Biochemist: The target is a DUF3768 domain-containing protein from Pseudomonadota.

Target sequence: MGFDDEVDAARRRLEAALAVKDEPFDDLAALQALLPRIQAKIQSRRLTFQLGGDDDETSIEIVHVERDEALGFIFADDGEYVFESNHEEFFDDFVDEDADSFTLRLYETLRSDLPKYEVETKG

Starting minibinder: RRRYSRRARIIEELVREFRRRYRRYARRGISLSRVINRLIRIFYEVGLRSRRDIRLIRRLIRRIFFRN

Folding the sequences together gives this model.
Amino acid sequence: MGFDDEVDAARRRLEAALAVKDEPFDDLAALQALLPRIQAKIQSRRLTFQLGGDDDETSIEIVHVERDEALGFIFADDGEYVFESNHEEFFDDFVDEDADSFTLRLYETLRSDLPKYEVETKG
Amino acid sequence: RRRYSRRARIIEELVREFRRRYRRYARRGISLSRVINRLIRIFYEVGLRSRRDIRLIRRLIRRIFFRN
Repeated sequence: MGFDDEVDAARRRLEAALAVKDEPFDDLAALQALLPRIQAKIQSRRLTFQLGGDDDETSIEIVHVERDEALGFIFADDGEYVFESNHEEFFDDFVDEDADSFTLRLYETLRSDLPKYEVETKG
Repeated sequence: RRRYSRRARIIEELVREFRRRYRRYARRGISLSRVINRLIRIFYEVGLRSRRDIRLIRRLIRRIFFRN
């Protein structure tokens, strides 16, 4: 099977996998409810958590204050909370359907890995 | 014991498949950039076009084809 045929087959497979559509979630409401939980649990002067997003997608941005840099983003996706890292060598992505459990994992990830990121990328 | 989003898993599996096939494509004269551009195109064609989708796809391609 040639390259072009394999690309066409991949497109069809991808379309089928993504065609499993659920009812739309209200990502904004979900993230609005999550934000104060994160802010209460992760009280760090080095980080801010900001609700934002682009045209089609709301996110909570995790910003390193001193570096003015987004470390990653939080999304509400199909009834799950998703952390997507901008620095995968330091912070792993993860998913959780429970807001409190998600917040705890985020706290643990940042507590253990933020110091390593700060030391190793200082410059 | 980390769990990744469903969307990320679907995209990652496909990128890894083409990475595994790449040696065969290269022997047939197909460049790495052509493979990557066709993957990006099919992701776009199936509706993975949001800023989040683009960031995710770019990160996975970088990790899988270029080793971070």

Every structure and change in binding here is a prediction, not a measurement. How does a candidate with the binder replacements L14K and R24K fare?

Structural biologist: It underperforms badly in silico, so the start remains our reference. Binder L14 originally rests on target A10, and R24 forms a salt bridge with target E6. The candidate cannot be placed reliably; burying a charge at position 14 is a plausible cause, though neither replacement is tested alone.

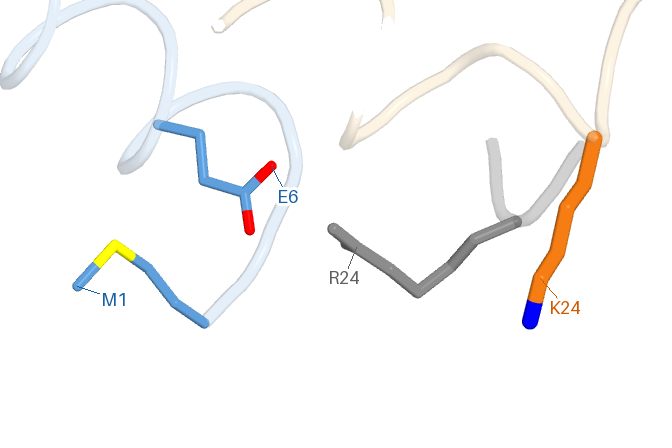
R24K overlaid on the earlier pose near target M1 and E6, with the old side chain gray, the new one orange and target residues blue. Throughout, dashed lines are the polar contacts of just the one model drawn; the text goes by what most predictions agree on, which may be fewer bonds.

Biochemist: What about R28Q with R51E?

Structural biologist: The pair is expected to help and becomes the reference. Position 28 only grazes the target either way, and E51 sits near the like charge of target D54, so local contacts don't explain the gain. Elsewhere, binder R7 and R59 gain salt bridges to target E57 and E88, which may contribute.

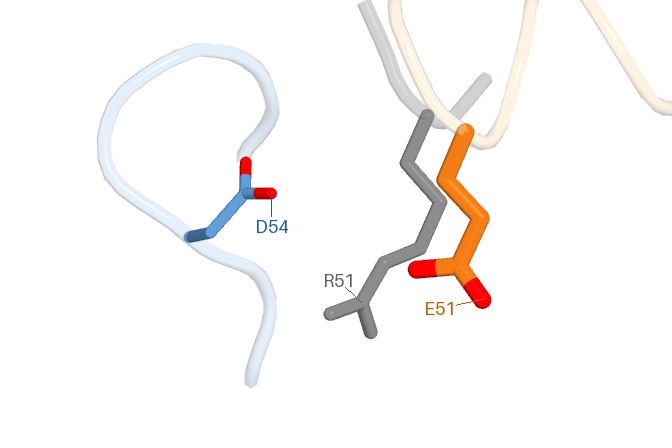
R51E beside target D54.

Biochemist: And L14I with V46Y?

Structural biologist: That candidate is expected to be a weaker binder and is dropped. Binder residue 14 shifts from target A10 to the target's own L14, while Y46 keeps valine's contacts with target L14, E15 and L18. Both new side chains can pack against nonpolar surfaces, so shape may be the problem.

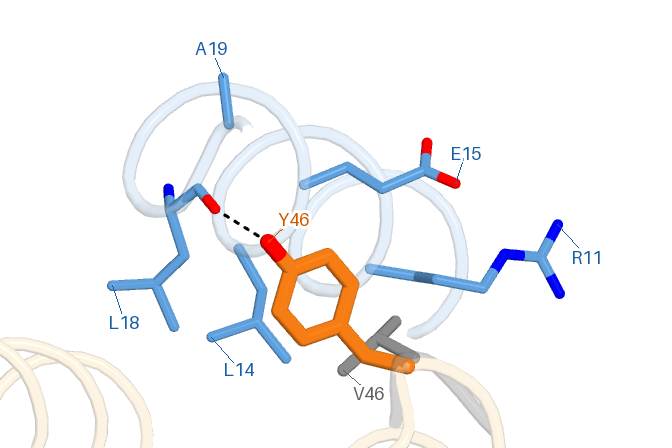
V46Y among target R11, L14, E15 and L18.

Biochemist: What does E45R do?

Structural biologist: It is expected to hurt, so glutamate stays. Binder E45 forms a salt bridge with target R11, whereas arginine puts two positive charges together, probably turning attraction into repulsion.

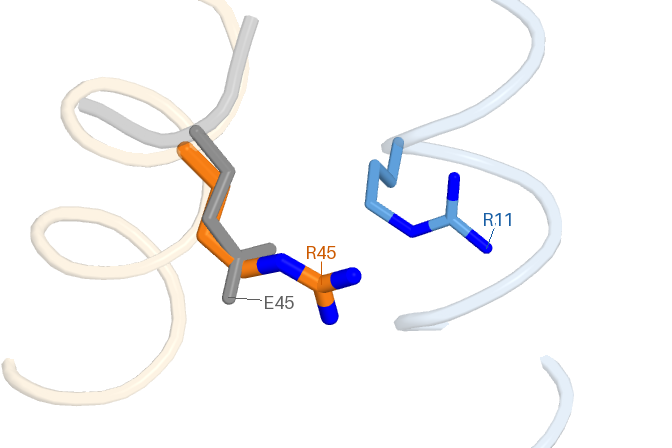
E45R next to target R11.

Biochemist: How does R59K compare?

Structural biologist: It outperforms the reference in silico and is carried forward. Lysine keeps the hydrogen bond to the target's S85 backbone, the packing on E88 and the salt bridge to D93. It gives up arginine's bridge to target E88, which binder R63 takes over. Sharing the two acids between two side chains may suit this patch better.

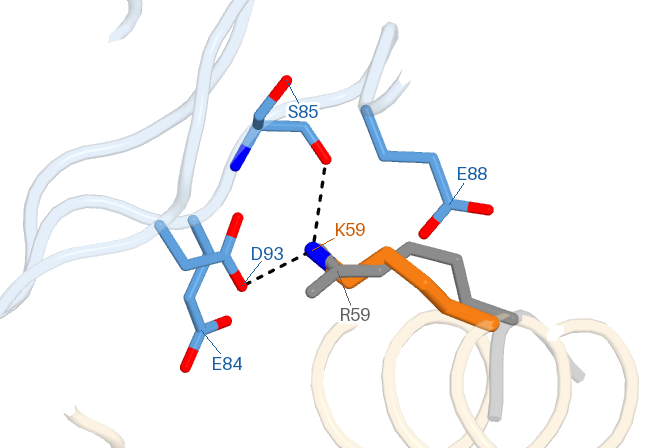
R59K with target E84, S85, E88 and D93.

Biochemist: What happens with F18M and R38Y?

Structural biologist: A much weaker binder is expected, and neither is kept. Binder F18 covers target F3, V7 and A10, but methionine only brushes V7. Y38 still meets target F3, yet lacks arginine's packing on V7 and salt bridge to D4. Binder R34 also loses its hold on target F3 and D4, so the grip on this helix seems to loosen broadly.

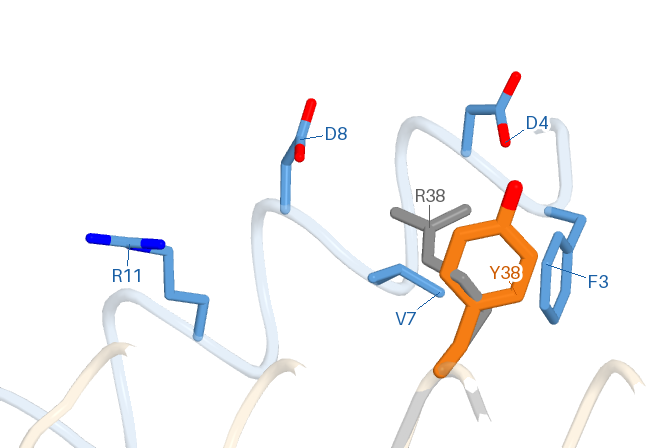
R38Y near target F3, D4 and V7.

Biochemist: And Y25W together with L48D?

Structural biologist: They are expected to hurt considerably, so the reference stands. Tryptophan preserves tyrosine's contact with target F3 and hydrogen bond to E6. Aspartate, however, abandons leucine's packing on target L18, and binder V46 loses that partner too. Uncovering this nonpolar spot may be costly, though binder F18 also slips off target F3.

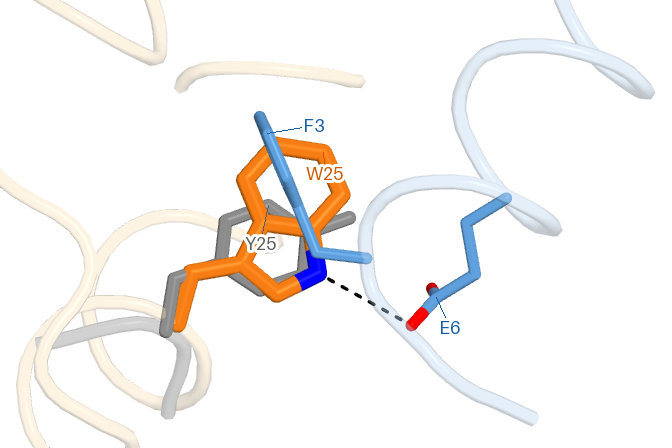
Y25W beside target F3 and E6.

Biochemist: What about Y25K with R38L?

Structural biologist: This candidate underperforms by a wide margin in silico and is set aside. K25 trades a hydrogen bond to target E6 for a salt bridge, while L38 loses arginine's contacts with target D4 and V7. Both still touch target F3, but binder F18, R34 and V35 no longer do, suggesting that the pocket around that ring opens.

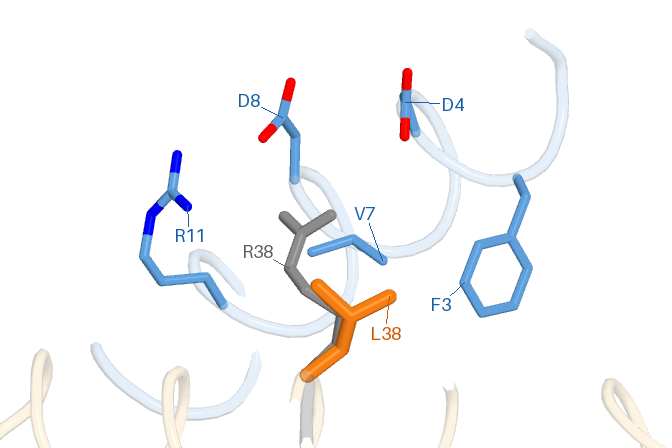
R38L with target F3, D4 and V7.

Biochemist: How do Q28W and R55V fare?

Structural biologist: They are expected to give a far weaker binder and are discarded. W28 settles against target G2 and F3, where glutamine hardly reaches, but valine loses the packing of binder R55 on target F73. Binder R21 and R34 also lose packing on target E6 and F3. These losses may outweigh the new ring's contribution.

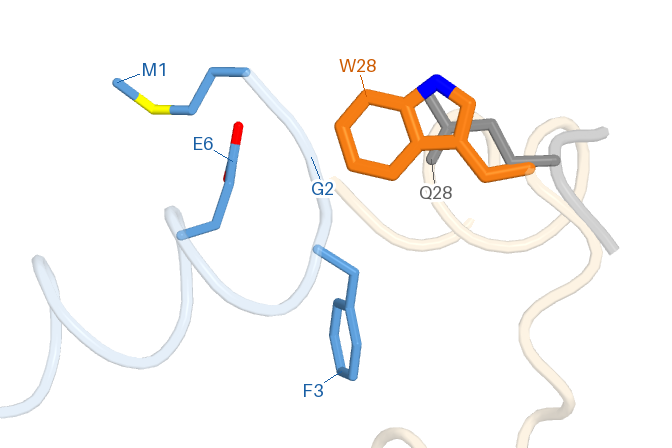
Q28W near target M1, G2, F3 and E6.

Biochemist: What does K59Q do?

Structural biologist: It is expected to hurt a great deal, so lysine stays. Glutamine retains the hydrogen bond to the target's S85 backbone but loses the D93 salt bridge and E88 packing. Since arginine and lysine both make those contacts, a long, positive side chain appears important here.

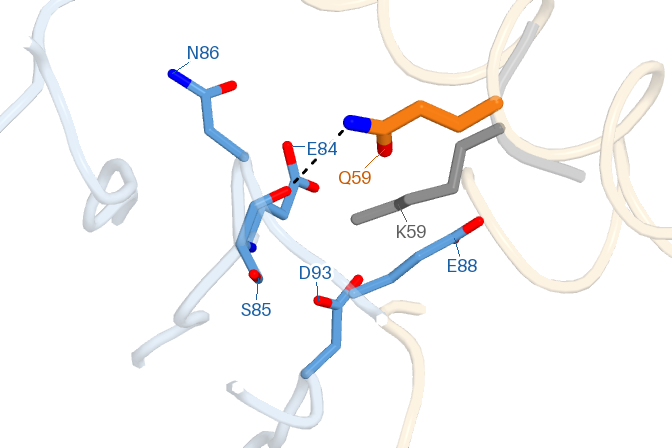
K59Q among target S85, E88 and D93.

Biochemist: And R7K?

Structural biologist: It performs about the same in silico, and the reference keeps arginine. Either side chain forms a salt bridge with target E57, so the charge may matter more than the group carrying it.

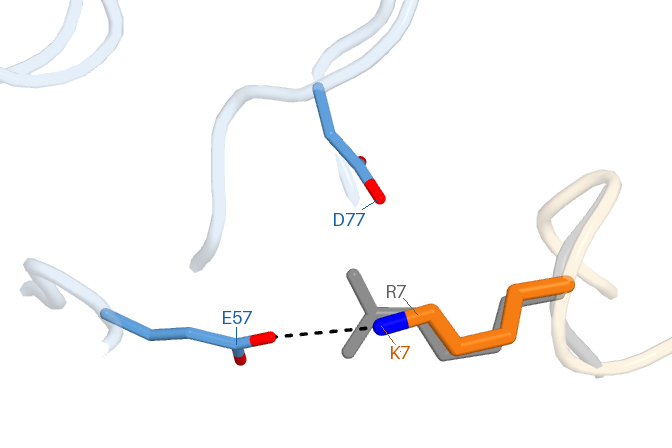
R7K near target E57 and D77.

Biochemist: What about R2P with R63L?

Structural biologist: This candidate is expected to be a stronger binder and becomes the reference. Proline rests on target D92, where the previous reference's R2 has no lasting contact, and binder R3 gains a backbone-to-backbone hydrogen bond with target D93. Proline's rigidity may steady this loop. Meanwhile, L63 packs against target E88, and binder R62 supplies the salt bridge that R63 gives up.

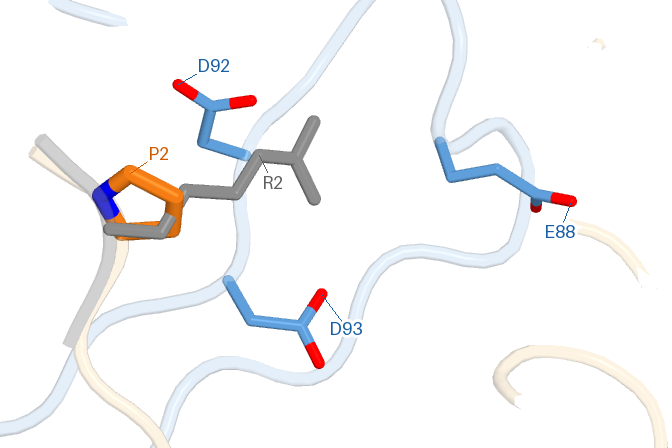
R2P with target E88, D92 and D93.

Biochemist: How do I42V and R67D compare?

Structural biologist: Little change is expected, and neither is adopted. Binder I42 touches target A10, R11 and L14, while the smaller valine reaches only R11. Position 67 goes from having no stable partner to placing an acid near target E88. Both look unfavorable, so the contacts don't explain the tie.

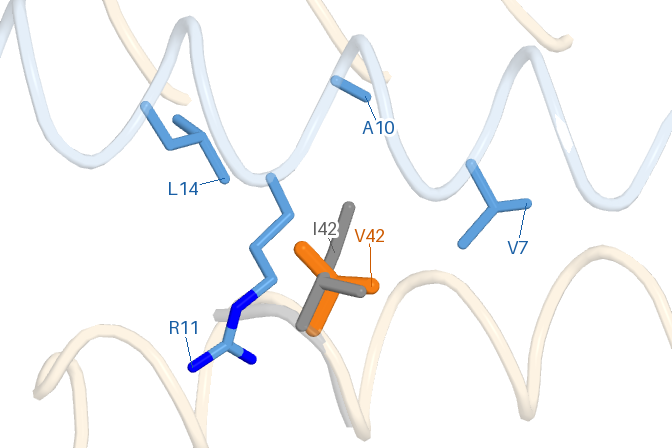
I42V among target V7, A10, R11 and L14.

Biochemist: What does V46Y do alone?

Structural biologist: It underperforms sharply in silico, so valine stays. Tyrosine keeps target L14 and E15 but exchanges L18 for R11, and binder I42 loses target A10. The ring may be too bulky for the helices to sit snugly, which also fits the earlier candidate containing it.

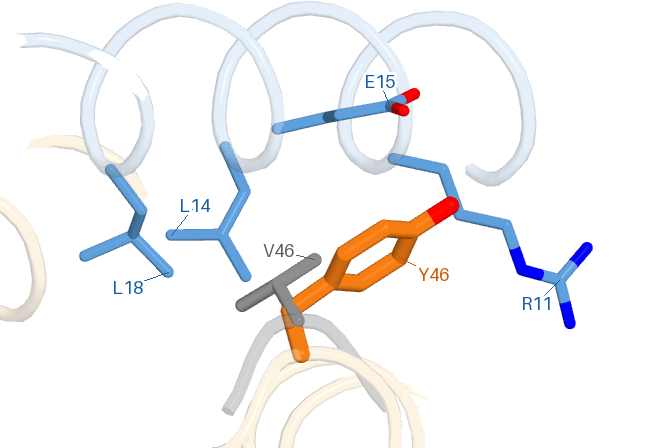
V46Y beside target R11, L14, E15 and L18.

Biochemist: And R21K with R52Y?

Structural biologist: Together they are expected to hurt severely and are left out. K21 keeps the salt bridge to target E6 without arginine's packing. Y52 still lies against target F75 and reaches V82, but cannot replace the salt bridges to D77 and E84. Binder residues 3 to 5 also lose contacts with target D93 and V82. The missing charge is a likely contributor, though it isn't isolated.

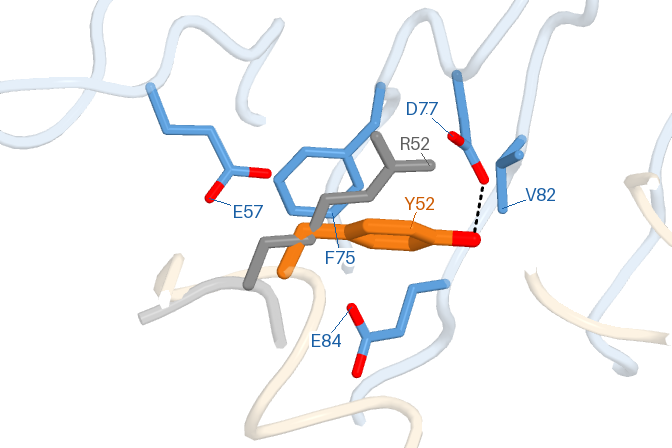
R52Y with target E57, F75, D77, V82 and E84.

Biochemist: What happens with R1P?

Structural biologist: It roughly matches the reference in silico and isn't taken up. Arginine only skims target R105, and proline is similarly peripheral to target D92, D93 and R105, so this terminal position probably contributes little.

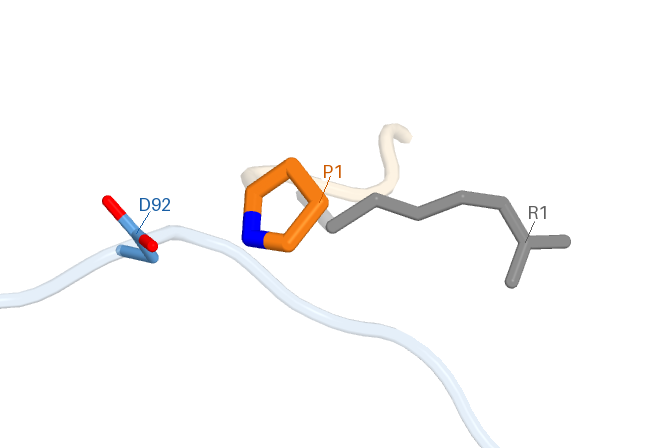
R1P near target D92.

Biochemist: What about L14I with L63R?

Structural biologist: A weaker binder is expected, so both leucines stay. I14 keeps the contacts with target A10 and L14, but R63 scarcely reaches target E88, and binder R3 loses its backbone hydrogen bond to target D93. Both candidates containing I14 underperform, although each carries another replacement that could be responsible.

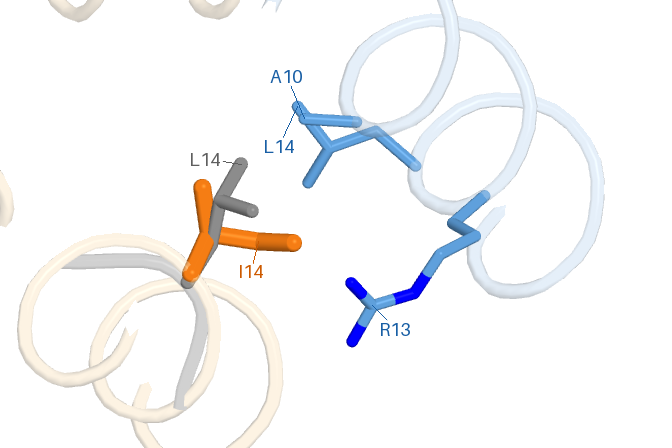
Binder L14I beside target A10, R13 and L14.

Biochemist: How do F18Y and I30M fare?

Structural biologist: They underperform heavily in silico, leaving the reference unchanged. M30 touches target F3 as isoleucine does. Y18 makes a hydrogen bond to the target's E6 backbone but loses phenylalanine's packing on F3, V7 and A10, and binder R34 loses its bridge to target D4. Accommodating the hydroxyl may pull the ring out of its nonpolar seat.

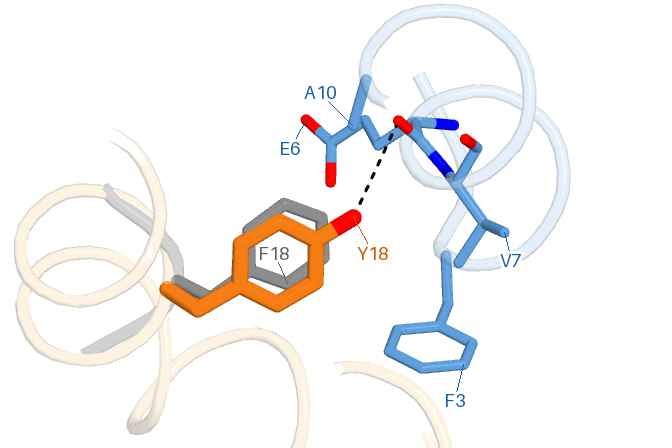
F18Y among target F3, E6, V7 and A10.

Biochemist: Which candidate is best overall?

Structural biologist: The one carrying R2P, R28Q, R51E, R59K and R63L. It is expected to be a far stronger binder than the start, and its interface is predicted with confidence.

Final sequence: RPRYSRRARIIEELVREFRRRYRRYARQGISLSRVINRLIRIFYEVGLRSERDIRLIRKLIRLIFFRN

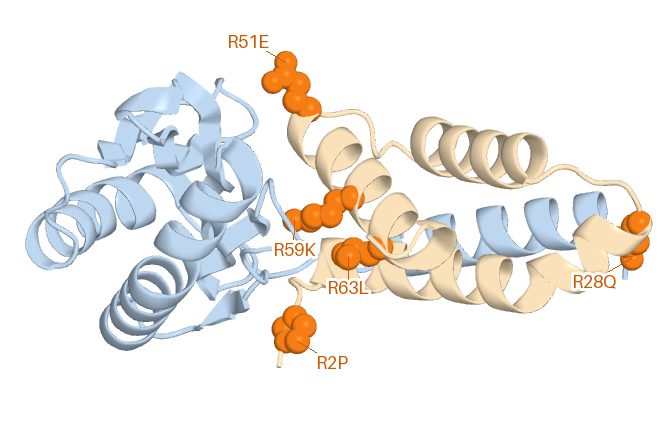
The final complex, with the target pale blue, the binder pale orange and side chains that differ from the start as orange spheres.

Biochemist: So what does this target want from a binder?

Structural biologist: The predictions favor a closely fitted nonpolar face along the target helix bearing F3, V7, A10, L14 and L18. Binder F18, Y25, I30, V35 and the stems of R34 and R38 surround target F3, while binder L14, I42, F43, V46 and L48 continue along the helix. Complementary charges line the edges: binder R21 and R24 meet target E6, R34 and R38 meet target D4, and E17 and E45 meet target R13 and R11.

Over the target's acidic strands and loops, they favor long, positive side chains at binder positions 7, 52, 55, 59 and 62, with lysine preferred at 59. Proline at 2 and leucine at 63 are favored as a pair.

The clearest things to avoid are a positive charge at 45, a bulky ring at 46 and losing the charge at 59. Paired replacements also argue, less directly, against charges at 14 or 48 and against giving up binder F18, R38, R52 or R55.